# Designing a nanobody against a Nocardia STAS domain-containing protein

Target, a STAS domain-containing protein from Nocardia (possibly one domain of it): MSSSRELPEPSNRSSMRPMDSLSVLVQREDMRSTAICMGEIDCATADQLYSAVIGALIDHTTETVEIDLTGVTFFGAAGLRVLSRLHDTAQRHSKTVTVDRISPAVRRVLAITGLEQLRHTPVRDGRL

Starting nanobody binder, numbered sequentially along its chain: EVQLVESGGGLVQAGGSLRLSCVASGINFRYRLLAWYRQPPGNERDWVATIFPGVTNVADSVKGRFTVSRDNAKNTLYLQMNSLEPEDTATYYCWDVDDEIWGQGTLVTVSS

Modelled complex:
Amino acid sequence: MSSSRELPEPSNRSSMRPMDSLSVLVQREDMRSTAICMGEIDCATADQLYSAVIGALIDHTTETVEIDLTGVTFFGAAGLRVLSRLHDTAQRHSKTVTVDRISPAVRRVLAITGLEQLRHTPVRDGRL
Amino acid sequence: EVQLVESGGGLVQAGGSLRLSCVASGINFRYRLLAWYRQPPGNERDWVATIFPGVTNVADSVKGRFTVSRDNAKNTLYLQMNSLEPEDTATYYCWDVDDEIWGQGTLVTVSS
Repeated sequence: MSSSRELPEPSNRSSMRPMDSLSVLVQREDMRSTAICMGEIDCATADQLYSAVIGALIDHTTETVEIDLTGVTFFGAAGLRVLSRLHDTAQRHSKTVTVDRISPAVRRVLAITGLEQLRHTPVRDGRL
Repeated sequence: EVQLVESGGGLVQAGGSLRLSCVASGINFRYRLLAWYRQPPGNERDWVATIFPGVTNVADSVKGRFTVSRDNAKNTLYLQMNSLEPEDTATYYCWDVDDEIWGQGTLVTVSS
């Protein structure tokens, strides 16, 4: 049973085992919020990202949430799924989620899956 | 544990149609990120289509000709290929993005 919490490694020294840690800082600016993400987005952290962004998105005054992924060092399939869930939720509340700024790790995953459309909440029309 | 099995490939004349199937076992298919790739002879694997809840997309080179879909009750992913052209000749692979698992592939040959 290895349930010990591991310290975040100093990233510039030795990344022999990237930690499943993610920090999300939400900053508000009028009717928009920015969720600034640092670290890794995987199965262990995906719910943390979802919860943080949803908390900002459902705020009565918020119309748009920008997710800044420039600090993301790992981005897996769980991240793609979270972005999809966030866009679906945003659309249901007539709000917008955008992902304008991404790291190379995120860009690669969006490219190899052909899912660049997940960078913006689409206009829903009931068709494919 | 997780297995993806493609079927439906074969020889078809240009202009024809085929429907590929990918049956998944060992997973709850409903929530999975799934993709179709193809590997033309002597070339790298190219992305063809991706599907997961609420989102689908196909490569520009096949847009309007190929449609990706799934049947959650049958745990099956489909690729409907219409108006086939000789450059569509390739081995087509199903890919489970979540677990990074590939199927064995099914060969599609389009003769002119």

The structures here are computed, so read every effect on binding as a prediction rather than a measurement.

## Trial 1: Val97

With tryptophan in place of Val97 in the binder's CDR3, predicted affinity for the target decreases. Valine only grazes target Ala77 and Thr113, and the variant has no reliable placement on the target. The large indole may not fit the space available. The starting design remains the running best.

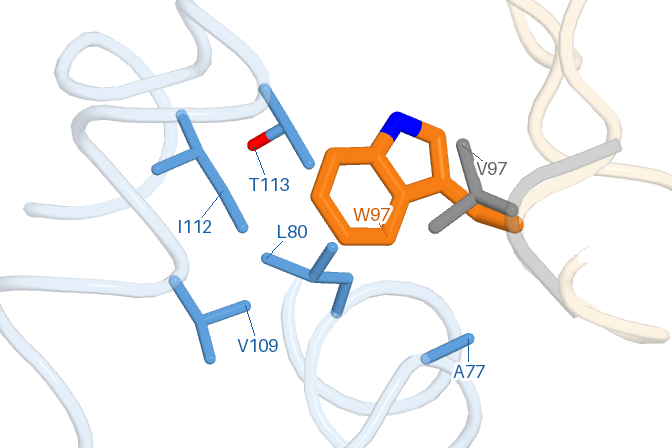
Tryptophan (orange) in place of Val97 (gray), overlaid on the earlier pose, with target Ala77, Leu80 and Thr113 in blue. Only one of the repeated predictions is pictured each time, with dashes for its possible hydrogen bonds; the discussion ignores those that don't recur across predictions.

## Trial 2: Pro53 and Asp98

Leucine in place of Pro53 in CDR2, with arginine in place of Asp98 in CDR3, reads as a predicted loss in affinity. Pro53 lightly touches target Ser84, while Asp98 rests on target Ala77 and forms a salt bridge with target Arg81. The variant's pose is uncertain. Repulsion between arginines is plausible, but the two changes cannot be separated.

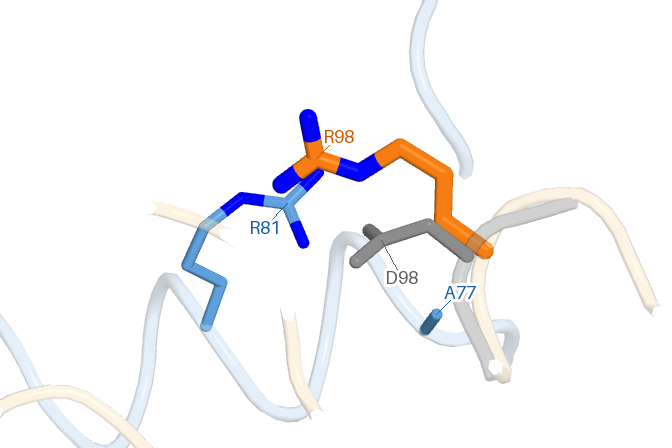
Arginine in place of Asp98, overlaid on the earlier pose, with target Ala77 and Arg81.

## Trial 3: Phe52

The short version for leucine in place of Phe52 in CDR2: much better predicted binding. Phenylalanine lies against target Ser84 and Leu115. Leucine keeps Leu115 and trades Ser84 for target Arg81, while binder Thr50 gains packing against target Thr113. The smaller, branched side chain may let the surfaces settle closer together. This becomes the running best.

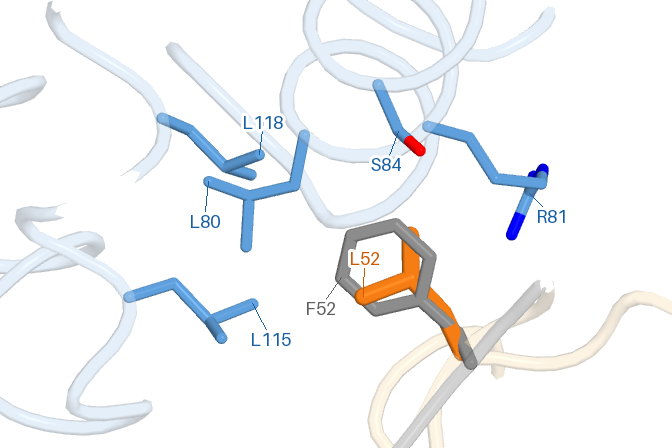
Leucine in place of Phe52, with target Arg81, Ser84 and Leu115.

## Trial 4: Asn57 and Val97

As for serine in place of Asn57 in CDR2 and phenylalanine in place of Val97, the binder is predicted to end up binding better. Serine preserves the hydrogen bond to the backbone of target Gly114. Where valine meets only target Thr113, phenylalanine also reaches Gly76, Ala77, Leu80 and Val109. The pose shifts, and binder Trp95 loses contact with target Ile112.

A flat ring plausibly suits this largely nonpolar patch, though either change could contribute. Both enter the running best.

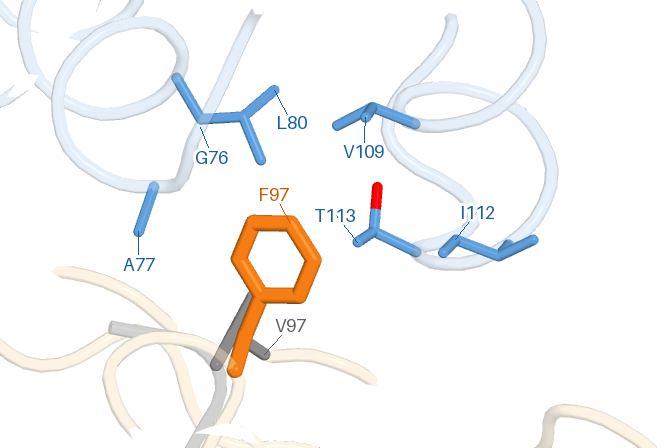
Phenylalanine in place of Val97, with target Gly76, Ala77, Leu80, Val109 and Thr113.

## Trial 5: Pro53

With alanine in place of Pro53, computed affinity falls sharply. In the running best, the backbone of Pro53 hydrogen-bonds to target Ser84, whereas alanine makes no lasting contact. Proline's ring restricts the backbone and may hold CDR2 in the shape this bond requires.

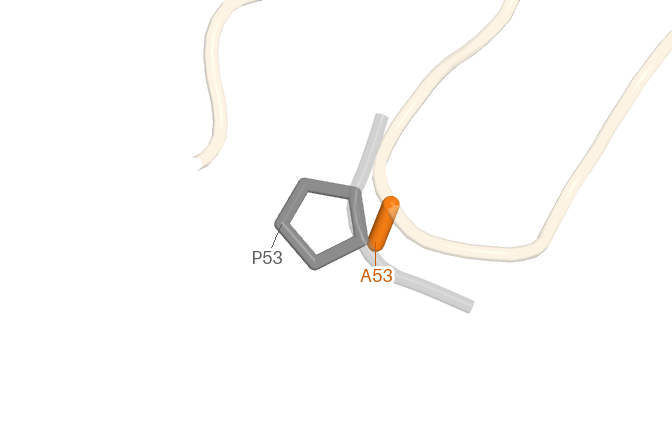
Alanine in place of Pro53, with no target residue near enough to draw.

## Trial 6: Phe97

Glutamine in place of Phe97 reads as a large loss in predicted affinity. Of the broad target patch under the ring, only Ala77 stays in contact. A polar amide seems a poor substitute against target Leu80 and Val109.

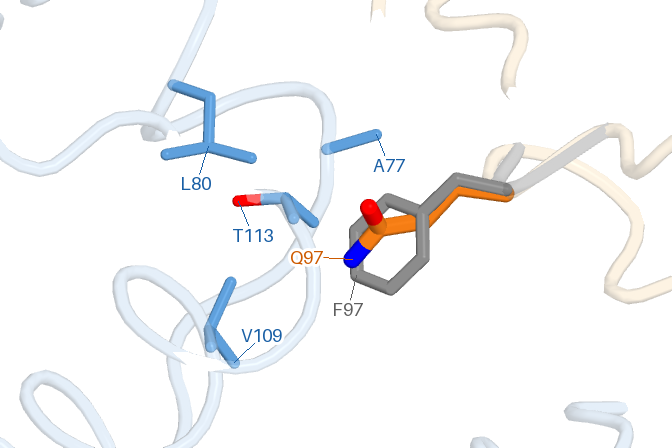
Glutamine in place of Phe97, the old binder overlaid on the new pose, with target Ala77, Leu80, Val109 and Thr113.

## Trial 7: Asp98

The short version for alanine in place of Asp98: much worse binding is expected. Alanine cannot form the salt bridge to target Arg81, and no dependable pose emerges. Because this change comes alone, it suggests that the charge pair is an important anchor.

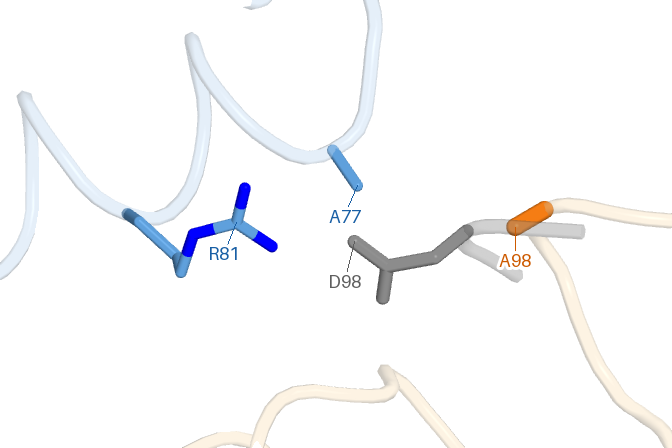
Alanine in place of Asp98, with target Ala77 and Arg81.

## Trial 8: Thr50

With isoleucine in place of Thr50 in CDR2, the binder ends up with far weaker modelled binding. Threonine hydrogen-bonds to the backbone of target Thr113 and sits against target Leu115, while the variant cannot be placed with confidence. Isoleucine lacks the hydroxyl and adds bulk, and either could be costly here.

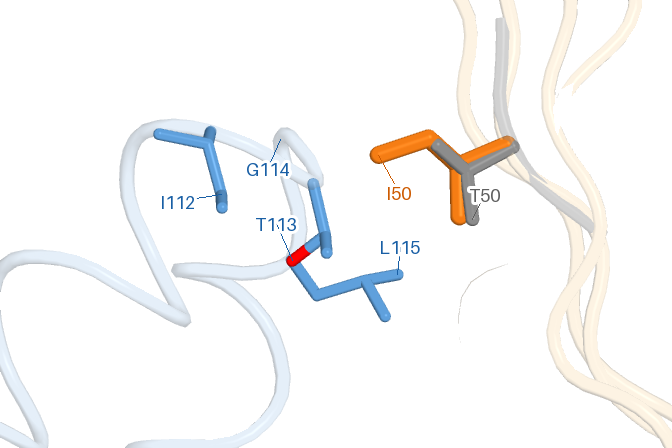
Isoleucine in place of Thr50, overlaid on the earlier pose, with target Thr113, Gly114 and Leu115.

## Trial 9: Thr56 and Phe97

With leucine in place of Thr56 in CDR2 and glutamate in place of Phe97, predicted affinity decreases greatly. Beforehand, the Thr56 backbone hydrogen-bonds to target Gln117 and Phe97 covers the nonpolar patch. Afterward, the pose is unresolved. Burying a charge on that patch is probably unfavorable, although the leucine may also matter.

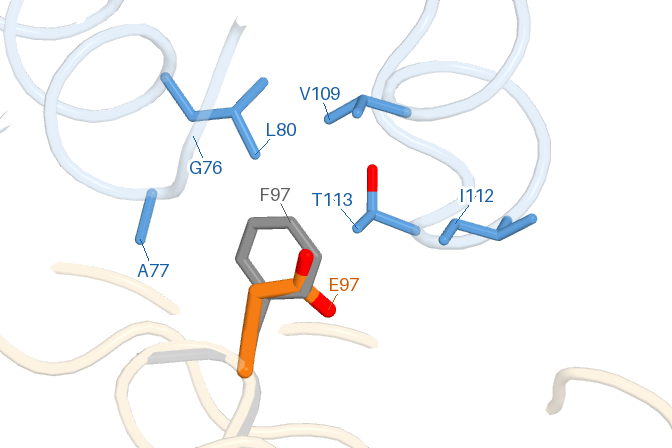
Glutamate in place of Phe97, overlaid on the earlier pose, with target Ala77, Leu80 and Val109.

## Trial 10: Leu33 and Val55

Tyrosine in place of both Leu33 in CDR1 and Val55 in CDR2 reads as a steep loss in computed affinity. Leu33 nestles against target Leu80, Thr113 and Leu115, and Val55 against target Gln117 and Leu118. The variant finds no convincing position. Either larger side chain could crowd the interface.

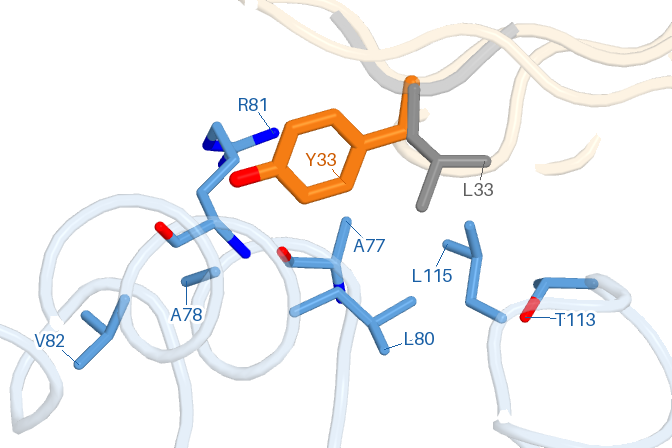
Tyrosine in place of Leu33, overlaid on the earlier pose, with target Leu80, Thr113 and Leu115.

## Trial 11: Pro53

The short version for asparagine in place of Pro53: far worse predicted binding. The backbone hydrogen bond to target Ser84 disappears, and no stable contact replaces it. A polar side chain thus fares much like alanine, supporting the idea that proline contributes through loop shape.

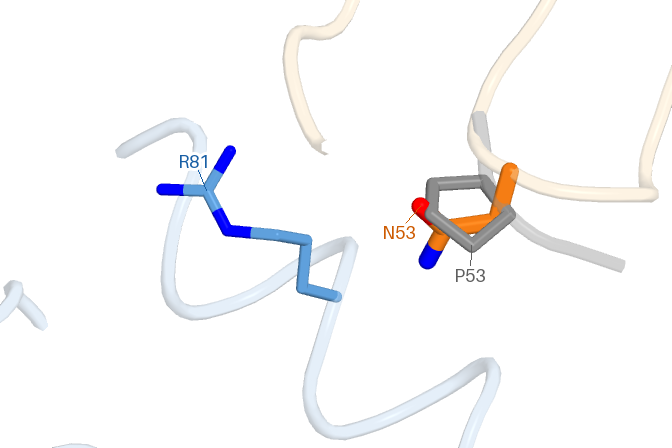
Asparagine in place of Pro53, with target Arg81.

## Trial 12: Tyr31 and Leu52

As for aspartate in place of Tyr31 in CDR1 and tryptophan in place of Leu52, the binder is expected to bind much worse. The Tyr31 backbone hydrogen-bonds to target Arg81, and Leu52 presses against target Arg81 and Leu115. The new pose is too uncertain to assign contacts. Crowding by tryptophan would agree with leucine's advantage over phenylalanine, but this trial does not isolate it.

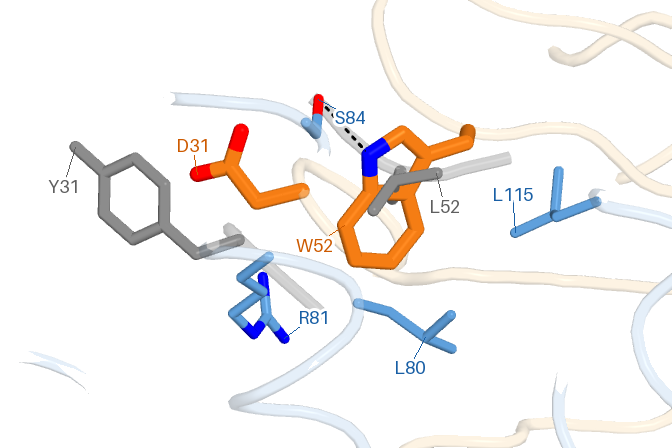
Tryptophan in place of Leu52 and aspartate in place of Tyr31, with target Leu80, Arg81, Ser84 and Leu115.

## Trial 13: Pro53 and Phe97

With arginine in place of Pro53 and aspartate in place of Phe97, modelled affinity drops steeply. The binder gives up both the proline that bonds to target Ser84 and the ring covering the nonpolar patch, and it has no clear pose. Earlier single changes suggest that either loss could suffice.

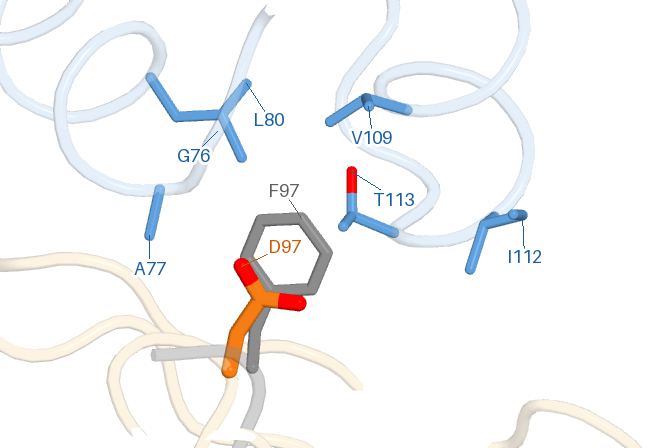
Aspartate in place of Phe97, with target Ala77, Leu80, Val109 and Thr113.

## Trial 14: Thr50

Serine in place of Thr50 reads as a predicted loss in affinity. Serine retains the hydrogen bond to the backbone of target Thr113 but loses target Leu115. Binder Trp95 regains target Ile112, while binder Pro53 loses its bond to target Ser84. Taken with the isoleucine result, this suggests that the site needs both threonine's hydroxyl and its compact methyl group.

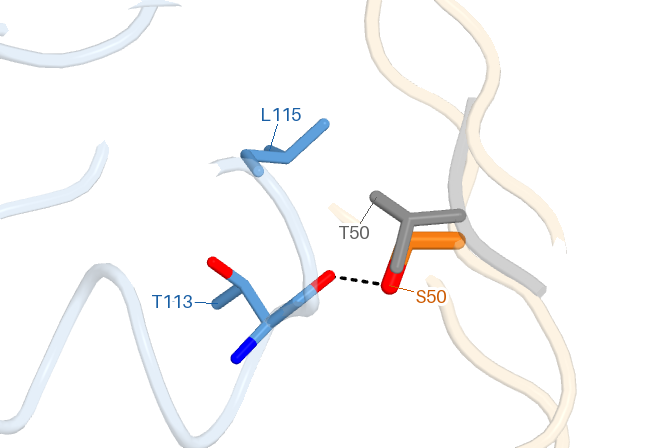
Serine in place of Thr50, with target Thr113 and Leu115.

## Trial 15: Leu33

The short version for valine in place of Leu33: better predicted binding. Valine keeps target Leu80, gives up Thr113 and Leu115, and picks up Ala77. Binder Trp95 also recovers its contact with target Ile112. A shorter nonpolar side chain may leave its neighbors room to seat themselves. Valine joins the running best.

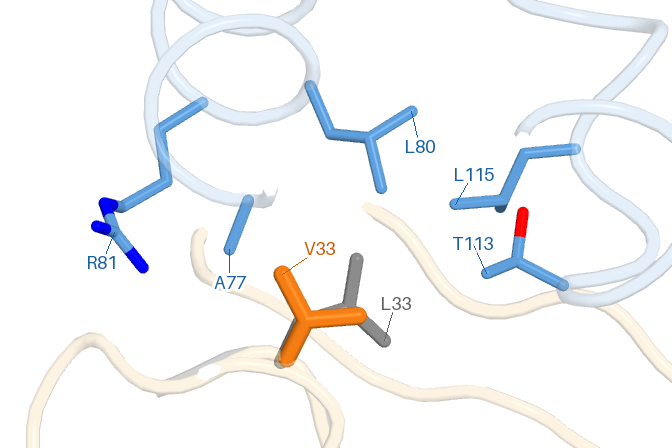
Valine in place of Leu33, with target Ala77, Leu80, Thr113 and Leu115.

## Trial 16: Tyr31 and Glu100

As for aspartate in place of both Tyr31 in CDR1 and Glu100 in CDR3, the binder is predicted to bind better. Position 31 keeps its backbone hydrogen bond to target Arg81, and position 100 has no persistent contact before or after. Binder Ser57 gains a hydrogen bond to target Gln117.

Negative charge near Arg81 may help, but contacts at the changed positions do not explain the gain. Both changes are kept. That Asp31 is tolerated here also points toward tryptophan as the trouble in trial 12.

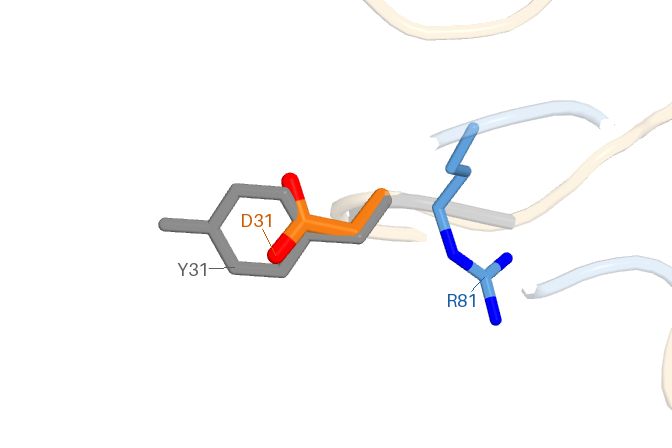
Aspartate in place of Tyr31, the old binder overlaid on the new pose, with target Arg81.

## What this target wants from a binder

The overall best design comes from trial 16: EVQLVESGGGLVQAGGSLRLSCVASGINFRDRVLAWYRQPPGNERDWVATILPGVTSVADSVKGRFTVSRDNAKNTLYLQMNSLEPEDTATYYCWDFDDDIWGQGTLVTVSS

It carries Asp31, Val33, Leu52, Ser57, Phe97 and Asp100. Its interface is modelled with confidence, and it is predicted to bind far better than the start.

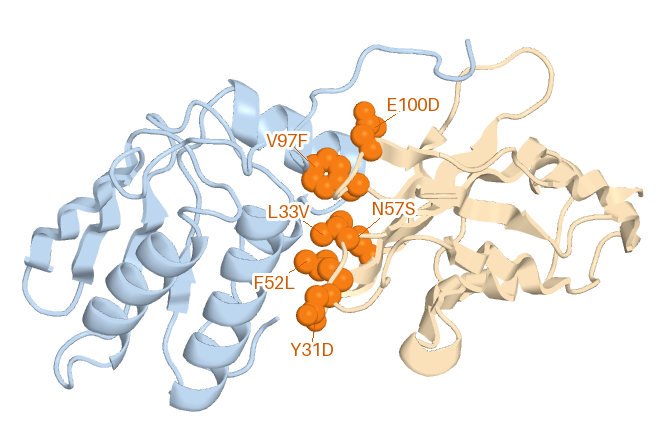
The final complex, with the target pale blue, the binder pale orange and side chains that differ from the start as orange spheres.

The predictions favor phenylalanine at binder position 97, covering the target's nonpolar patch around Ala77, Leu80 and Val109, with aspartate at 98 to pair with target Arg81. They prefer modest aliphatic side chains at binder positions 33 and 52, namely valine and leucine. In CDR2, they also favor Thr50, which combines hydrogen bonding with packing, and Pro53, which probably shapes the loop. Binder Tyr37, Trp47 and Ser57 hydrogen-bond to the target backbone from Ile112 to Gly114, though no trial tests them individually.

The predictions argue against polar or charged residues at binder position 97, removing the charge at 98, and replacing Thr50 or Pro53. They also disfavor excess bulk: tryptophan at 97, aromatic rings at 52 and, less certainly, tyrosine at 33 or 55.